# Nanobody designs against a MoaD/ThiS family protein

The target is a bacterial MoaD/ThiS family protein.

Target sequence: MENFPKPIKIKIFYDKDLKEITQKNSEESIVSEGIYFIDLLYFIFSSYPEISKIFPPGKLGLLLNGERPNEFDILEDGDEVSLIGVKEVEETRWN

Starting nanobody, numbered sequentially along the chain: DVQLVESGGGLVQAGGSLRVSCAASGRTSSTSVMGWFRQAPGKEREFVAAIIWSLGLTYYADSVKGRFTISRDSAKNTVYLQMNSLKPEDTAVYYCAAGKDFLSADIDNPDDYDYWGQGTQVTVSS

This is the structural model for those sequences.
Amino acid sequence: MENFPKPIKIKIFYDKDLKEITQKNSEESIVSEGIYFIDLLYFIFSSYPEISKIFPPGKLGLLLNGERPNEFDILEDGDEVSLIGVKEVEETRWN
Amino acid sequence: DVQLVESGGGLVQAGGSLRVSCAASGRTSSTSVMGWFRQAPGKEREFVAAIIWSLGLTYYADSVKGRFTISRDSAKNTVYLQMNSLKPEDTAVYYCAAGKDFLSADIDNPDDYDYWGQGTQVTVSS
């Protein structure tokens, strides 16, 4: 059994701009322990292809437990991932 | 600590095809994005295409979309640019580039790429 990866739960949050694509504020994903942050991104982009088209690298903010992630950070049970449309979060400047 | 070597450039007639390659060596585990840029005489270096290594996602400049295809061979640490329907305007030195962190890089900004090859000349005659 020690060679069989265990399931873990990851919480994924979408900001207002990403909600336009996902139609939800958040969701839970079940993944295998020991996967990298980049593997979770692969699943998200496979589920919502428009995210990677509308928000290419440089236009998508990503947080792992409130911090800037590295591509090969290993995910742990209960990790929280946030996707943020980086176009103009400062659109809050005067509304 | 990453070396990039382009190959496959040459002379081709308009409407023809050519494939250029970029072999990466050294500490290749530190590269997360690879791209192609080109520079024609008297012009600025411009973005052509990029691939996110771990995801396989591809991005193209509008001027080459539908004609060029970027791809990878992970076993060889090699990126390819297949160029079809070539035009005289595609004549340039083609540079391979690699970046360490696609999560914060603008995919089309040469300043966000950390490693560069020496370039390979592609000439398209009419």
């Amino acid at each position: 059994m020690e060679n069989f990866p265990k399931p873990i739960k990851i919480k994924i949050f979408y900001d207002k701009d990403l909600k336009e694509i996902t139609q939800k504020n958040s969701e839970e994903s079940i993944v295998s322990e020991g996967i990298y942050f980049i593997d979770l991104l692969y699943f998200i982009f496979s589920s919502y292809p428009e995210i990677s088209k509308i928000f290419p690298p440089g236009k998508l903010g990503l947080l792992l437990n409130g911090e800037r992630p590295n591509e090969f950070d290993i995910l742990e049970d209960g990790d929280e991932v946030s996707l943020i449309g980086v176009k103009e979060v400062e659109e809050t400047r005067w509304n | 600590d990453v070396q990039l070597v382009e190959s496959g450039g040459g002379l081709v007639q308009a409407g023809g095809s050519l494939r250029v390659s970029c072999a990466a060596s050294g500490r290749t585990s530190s590269t997360s994005v690879m791209g192609w840029f080109r520079q024609a005489p008297g012009k600025e270096r411009e973005f052509v295409a990029a691939i996110i290594w771990s995801l396989g996602l591809t991005y193209y400049a509008d001027s080459v979309k539908g004609r060029f295809t970027i791809s990878r061979d992970s076993a060889k640490n090699t990126v390819y640019l297949q160029m079809n329907s070539l035009k005289p305007e595609d004549t340039a030195v083609y540079y391979c580039a690699a970046g360490k962190d696609f999560l914060s890089a603008d995919i089309d900004n040469p300043d966000d790429y950390d490693y560069w090859g020496q370039g390979t000349q592609v000439t398209v005659s009419s």

All structures and binding outcomes here are computed predictions, not assay measurements.

## The hydrophobic patch and the proline loop

Design 1 makes L55S and Y59T in the binder's CDR2. Leu55 rests against target Ile38, Tyr42 and Phe45, while Tyr59 covers target Pro56 and Pro57 and hydrogen-bonds to the backbone of target Ser52. Predicted binding is greatly reduced, and no reliable pose emerges. The smaller, polar residues probably leave these nonpolar surfaces uncovered.

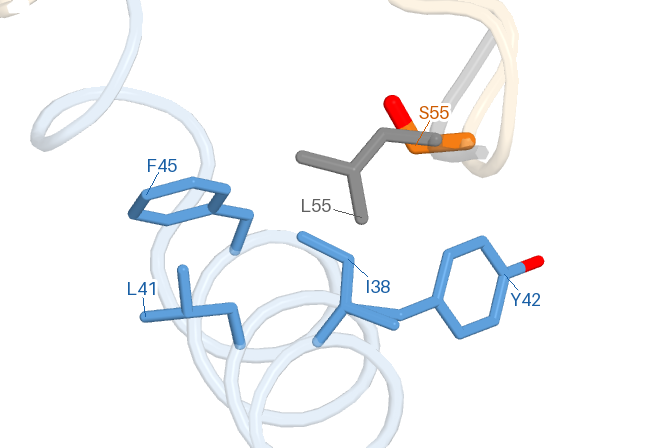
L55S overlaid on the earlier pose, with the old side chain gray, the new one orange, and target Ile38, Leu41, Tyr42 and Phe45 blue. Each close-up shows one of several predicted models, with close polar atoms joined by dashes; the text follows the consensus of the predictions, so the two can differ.

Design 2, again from the starting nanobody, makes D106T and I107Y in CDR3. Asp106 grazes target Pro57 and Gly58, and Ile107 leans on that proline. The pair is expected to hurt binding. The binder's placement is uncertain; tyrosine may be too bulky here.

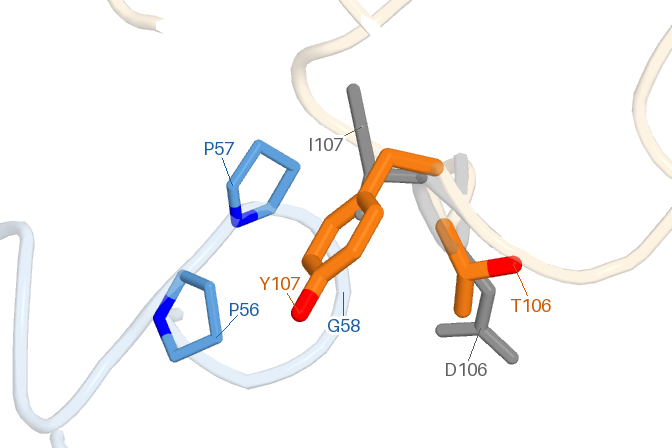
D106T and I107Y beside target Pro56, Pro57 and Gly58.

Design 3 combines S32N in CDR1 with L57S in CDR2. Ser32 hydrogen-bonds to target Glu71, and Leu57 contacts target Phe45. Predicted binding is reduced relative to the start. Without a dependable pose, disruption of either contact remains a plausible cause.

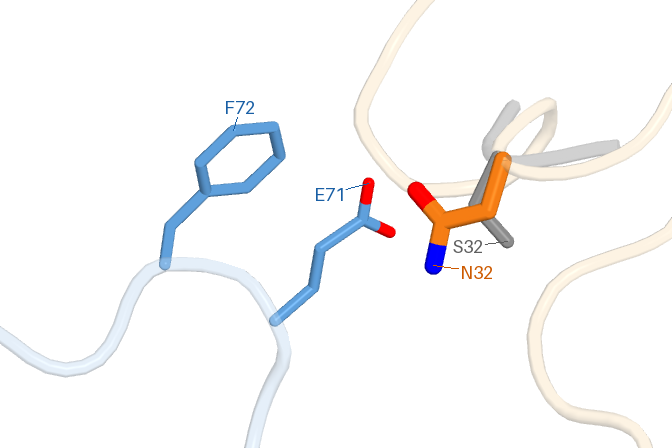
S32N overlaid on the earlier pose, near target Glu71 and Phe72.

## The charged residues and their neighbors

Design 4 makes S54R in CDR2 and S104N in CDR3, where the serines hydrogen-bond to target Glu71 and Arg68, respectively. Predicted binding is greatly improved, making this the best design so far. Arg54 lies against target Ile38 and Phe72 and forms a salt bridge with target Asp39. Asn104 keeps the bond to Arg68, and binder Ile107 gains a backbone hydrogen bond with target Pro57. Arginine's long stem and positive tip may suit a nonpolar surface bordered by acids, although neither change is tested alone.

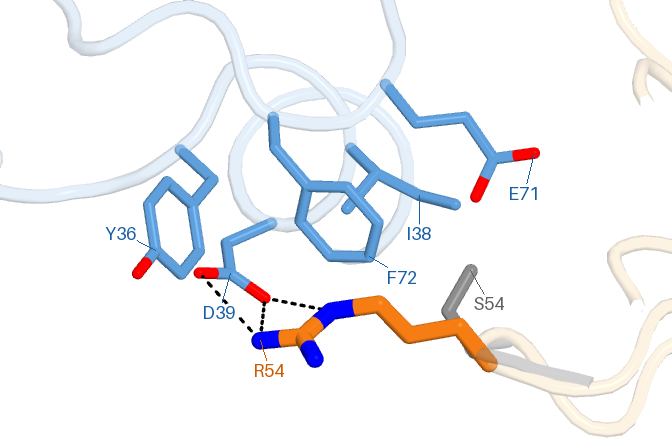
S54R among target Tyr36, Ile38, Asp39, Glu71 and Phe72.

Design 5 adds S32G and N104G to design 4, replacing side chains that hydrogen-bond to target Glu71 and Arg68. This is expected to hurt binding substantially. Gly32 has no lasting contact, Gly104 only brushes Arg68, and binder Ile107 loses its backbone bond. Lost hydrogen bonds and more flexible loops could both contribute.

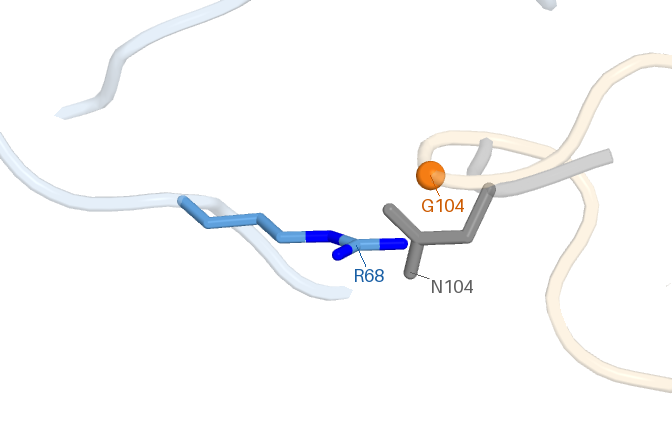
N104G next to target Arg68.

Design 6 makes L55Y and Y59E, replacing the leucine on target Ile38, Tyr42 and Phe45 and the tyrosine on target Ser52, Pro56 and Pro57. Against design 4, predicted binding is sharply reduced. No trustworthy pose is found, but tyrosine may crowd the leucine's site, and glutamate is probably a poor partner for proline rings.

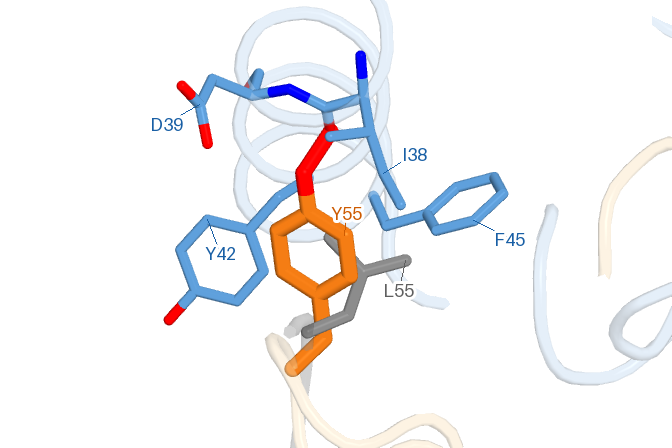
L55Y with target Ile38, Asp39, Tyr42 and Phe45.

Design 7 makes R54F and N104Q. Arg54 contacts target Ile38, Phe72 and Asp39, and Asn104 bonds to target Arg68. The result is a large reduction in predicted binding. Phe54 keeps the nonpolar contacts without the salt bridge, and Gln104 touches Arg68 without a hydrogen bond. This suggests that packing alone does not replace the polar interactions.

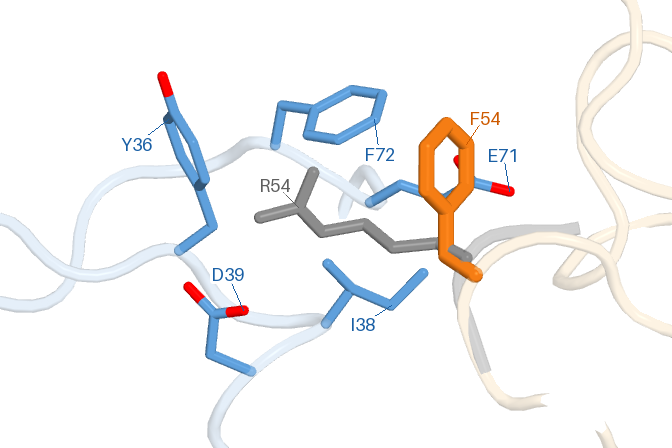
R54F among target Ile38, Asp39, Glu71 and Phe72.

## CDR3 and the contacts around target Pro57

Design 8 adds A105M and N109D to design 4. Ala105 shares a backbone hydrogen bond with target Gly58, while Asn109 has no persistent target contact. Predicted binding is improved, and both changes are carried forward. Met105 keeps the backbone bond, and Asp109 finds no steady partner. Elsewhere, binder Arg54 switches its salt bridge from target Asp39 to Glu71, binder Leu103 gains contact with target Pro69, and binder Phe102 leaves target Pro57. These contacts do not clearly explain the gain.

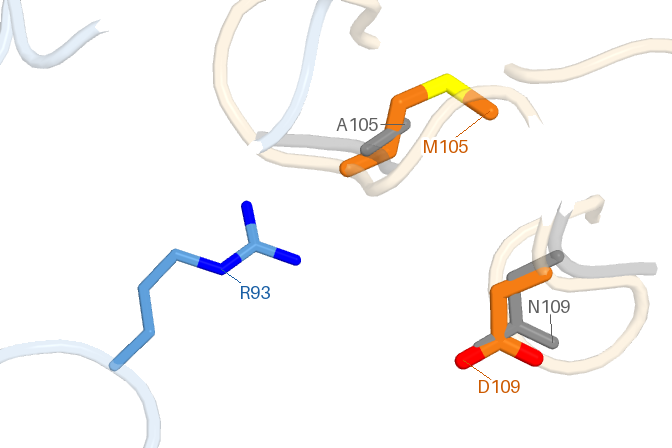
A105M and N109D with target Arg93.

Design 9 makes S32P and I107L. Ser32 bonds to target Glu71, and Ile107 holds target Pro57 through both backbone and side chain. Predicted binding falls far below that of design 8. The pose is unresolved; proline lacks serine's hydroxyl, and leucine's different branching may fit less well.

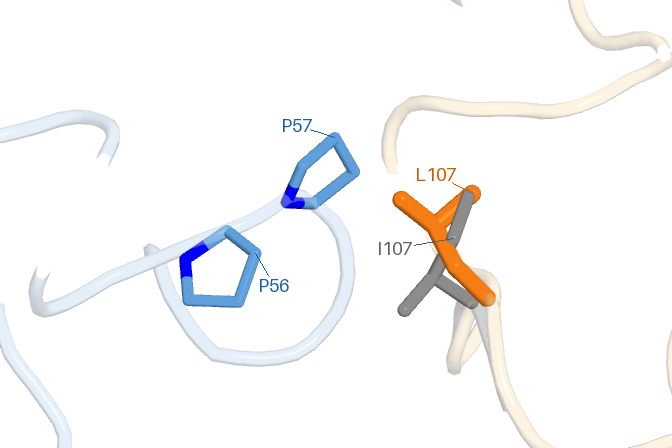
I107L beside target Pro56 and Pro57.

Design 10 makes L57E and Y59G, where Leu57 meets target Phe45 and Tyr59 meets target Ser52, Pro56 and Pro57. The changes are expected to hurt binding severely. Glu57 still touches Phe45 and hydrogen-bonds to Ser52, but Gly59 merely skims target Trp94 and Asn95. The binder shifts, losing the backbone bonds made by its Met105 and Ile107, perhaps because the tyrosine helps hold it in place.

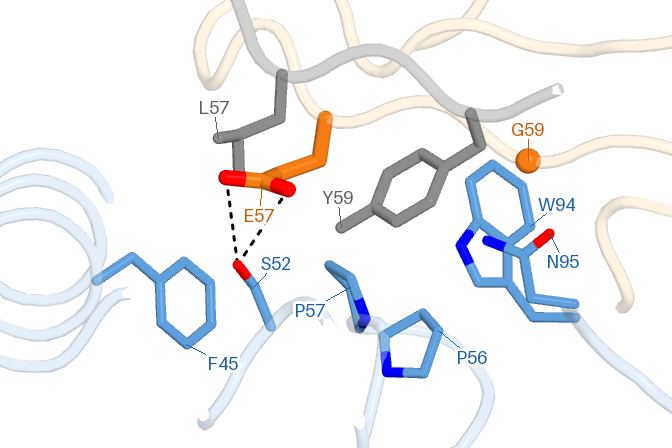
L57E and Y59G with target Phe45, Ser52, Pro56, Pro57, Trp94 and Asn95.

Design 11 makes N104W and I107F. In design 8, Asn104 rests against target Arg68, and Ile107 contacts and backbone-bonds to target Pro57. Predicted binding is strongly reduced. Trp104 reaches target Leu62, Arg68 and Pro69 and hydrogen-bonds to the Pro69 backbone, while Phe107 touches Pro57 without the backbone bond. Binder Arg54 also returns from target Glu71 to Asp39. Two large rings may distort CDR3 despite the added contacts.

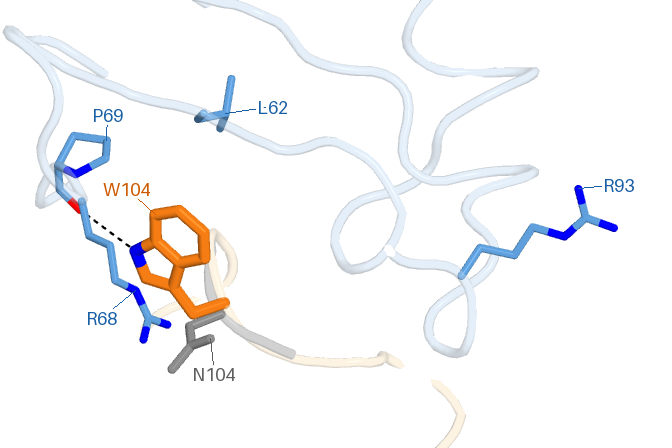
N104W among target Leu62, Arg68, Pro69 and Arg93.

Design 12 pairs N104W with M105I, replacing the asparagine on target Arg68 and the methionine whose backbone bonds to target Gly58. Predicted binding is reduced compared with design 8. Trp104 again contacts Arg68 and bonds to target Pro69, and Ile105 keeps the backbone bond. However, binder Ile52 loses target Pro57, and binder Arg54 loses its bridge to target Glu71. Accommodating tryptophan may carry costs elsewhere, though its effect is not isolated.

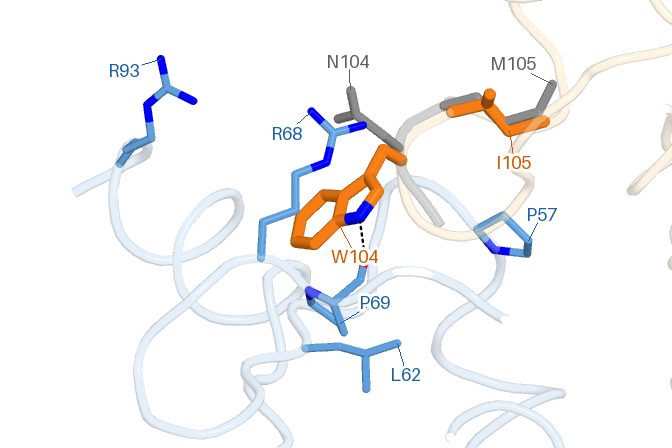
N104W and M105I with target Pro57, Leu62, Arg68 and Pro69.

Design 13 makes Y59F and I107P. Both original residues touch target Pro57; Tyr59 also bonds to the target backbone at Ser52, and Ile107 at Pro57. A large loss of binding is predicted, with no reliable pose. Phenylalanine lacks the hydroxyl and proline the backbone NH, so each change may remove a hydrogen bond.

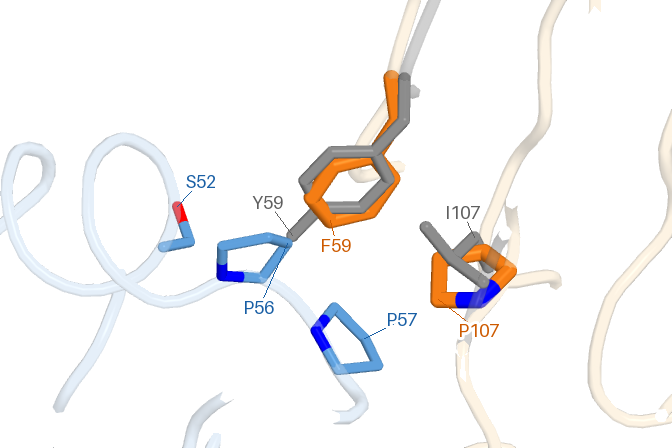
Y59F and I107P near target Ser52, Pro56 and Pro57.

Design 14 makes Y59V and D106E. Tyr59 spans target Ser52, Pro56 and Pro57, and Asp106 sits against target Gly58. Predicted binding is greatly reduced. The binder cannot be placed with confidence, but valine is probably too short to stand in for tyrosine.

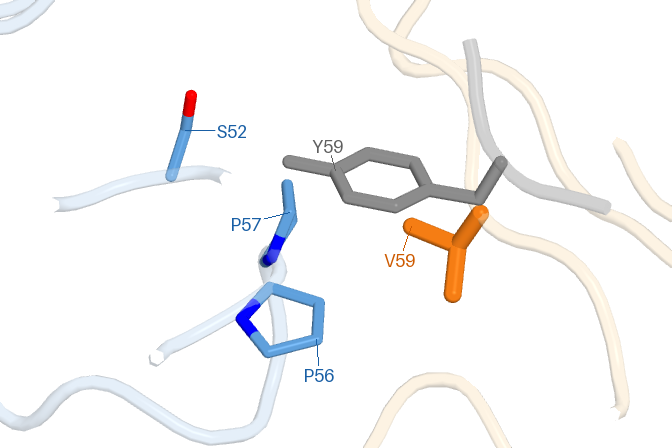
Y59V near target Ser52, Pro56 and Pro57.

Design 15 combines I52Y in CDR2 with D106N, at residues touching target Pro57 and Gly58, respectively. The pair is expected to hurt binding considerably, so design 8 remains the best design so far. The pose is uncertain, leaving crowding by tyrosine or loss of aspartate's charge as possible causes.

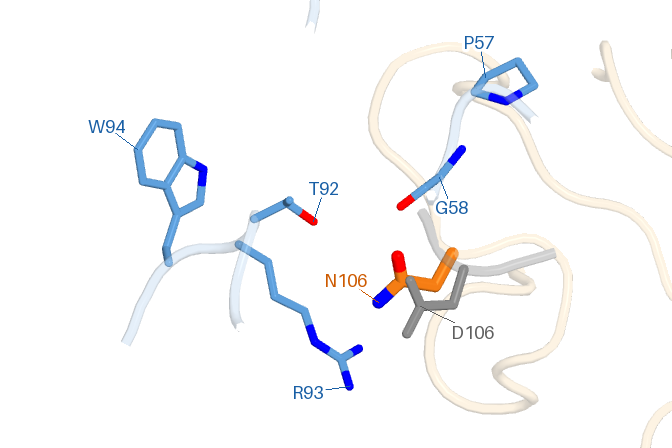
D106N with target Pro57, Gly58, Thr92, Arg93 and Trp94.

## CDR1 and the hydrophobic contacts

Design 16 makes T31L and V33I, on either side of binder Ser32; neither original residue contacts the target steadily. The changes are expected to help binding, and this becomes the best design so far. The new residues also lack steady contacts, but binder Asp101 no longer sits close to the like-charged target Glu71. Altered loop packing may ease that repulsion indirectly.

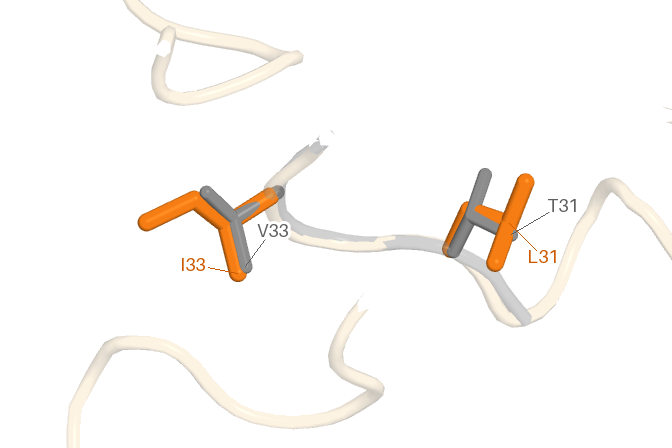
T31L and V33I, with no target residue near enough to draw.

Design 17 adds L55I and L103F to design 16. Leu55 contacts target Ile38, Tyr42 and Phe45, and Leu103 in CDR3 contacts target Phe37, Pro69, Asn70 and Glu71. Predicted binding is reduced. Phe103 additionally reaches target Ile38, Leu41 and Leu62, and binder Arg54 regains its bridge to target Asp39. However, Ile55 loses Phe45, and binder Ile52 and Tyr59 lose packing against target Pro57 and Ser52, respectively. A poorer CDR2 fit may outweigh the gains.

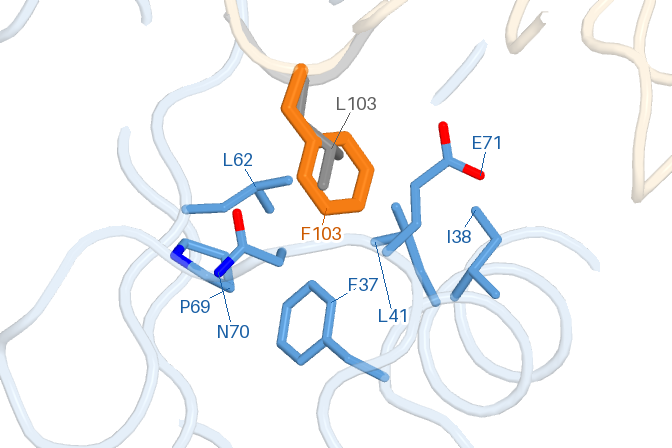
L103F among target Phe37, Ile38, Leu41, Leu62, Pro69, Asn70 and Glu71.

## The whole interface

Design 16 is the best overall. It carries T31L, V33I, S54R, S104N, A105M and N109D, with greatly improved predicted binding over the start and a confidently modelled interface.

Final sequence: DVQLVESGGGLVQAGGSLRVSCAASGRTSSLSIMGWFRQAPGKEREFVAAIIWRLGLTYYADSVKGRFTISRDSAKNTVYLQMNSLKPEDTAVYYCAAGKDFLNMDIDDPDDYDYWGQGTQVTVSS

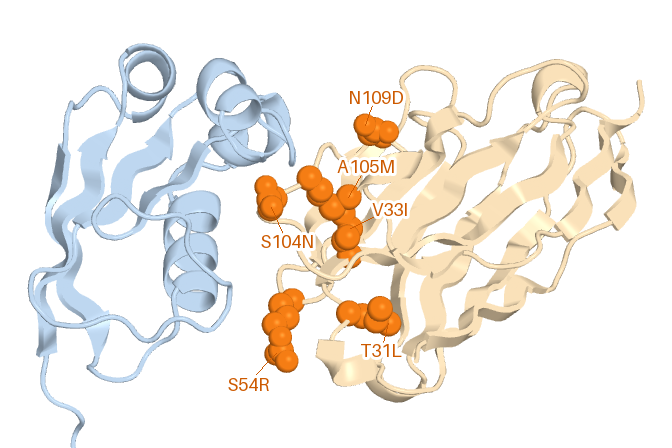
The final complex, with the target pale blue, the binder pale orange and side chains that differ from the start as orange spheres.

The predictions favor closely fitting nonpolar side chains on the binder: Leu55 and Leu57 on the helical patch around target Phe45, Ile52 and Ile107 on target Pro57, and Phe102 and Leu103 by target Ile38 and Phe37. Binder Tyr59 supplies both a ring for the target's prolines and a hydroxyl for its backbone, and every design replacing it has much weaker predicted binding.

Around these, the favored polar contacts are binder Ser32 to target Glu71, binder Asn104 to target Arg68, and backbone bonds from binder positions 105 and 107 to target Gly58 and Pro57. Arginine is favored at binder position 54, although its salt bridges vary and only its contact with target Phe72 remains in the final model. Somewhat larger nonpolar residues at binder positions 31 and 33 may help indirectly.

Because the changes come in pairs, individual preferences are inferences. Overall, the predictions disfavor small or charged replacements at the nonpolar contacts, glycine or proline at the hydrogen-bonding positions, and new aromatic bulk, even where it adds contacts.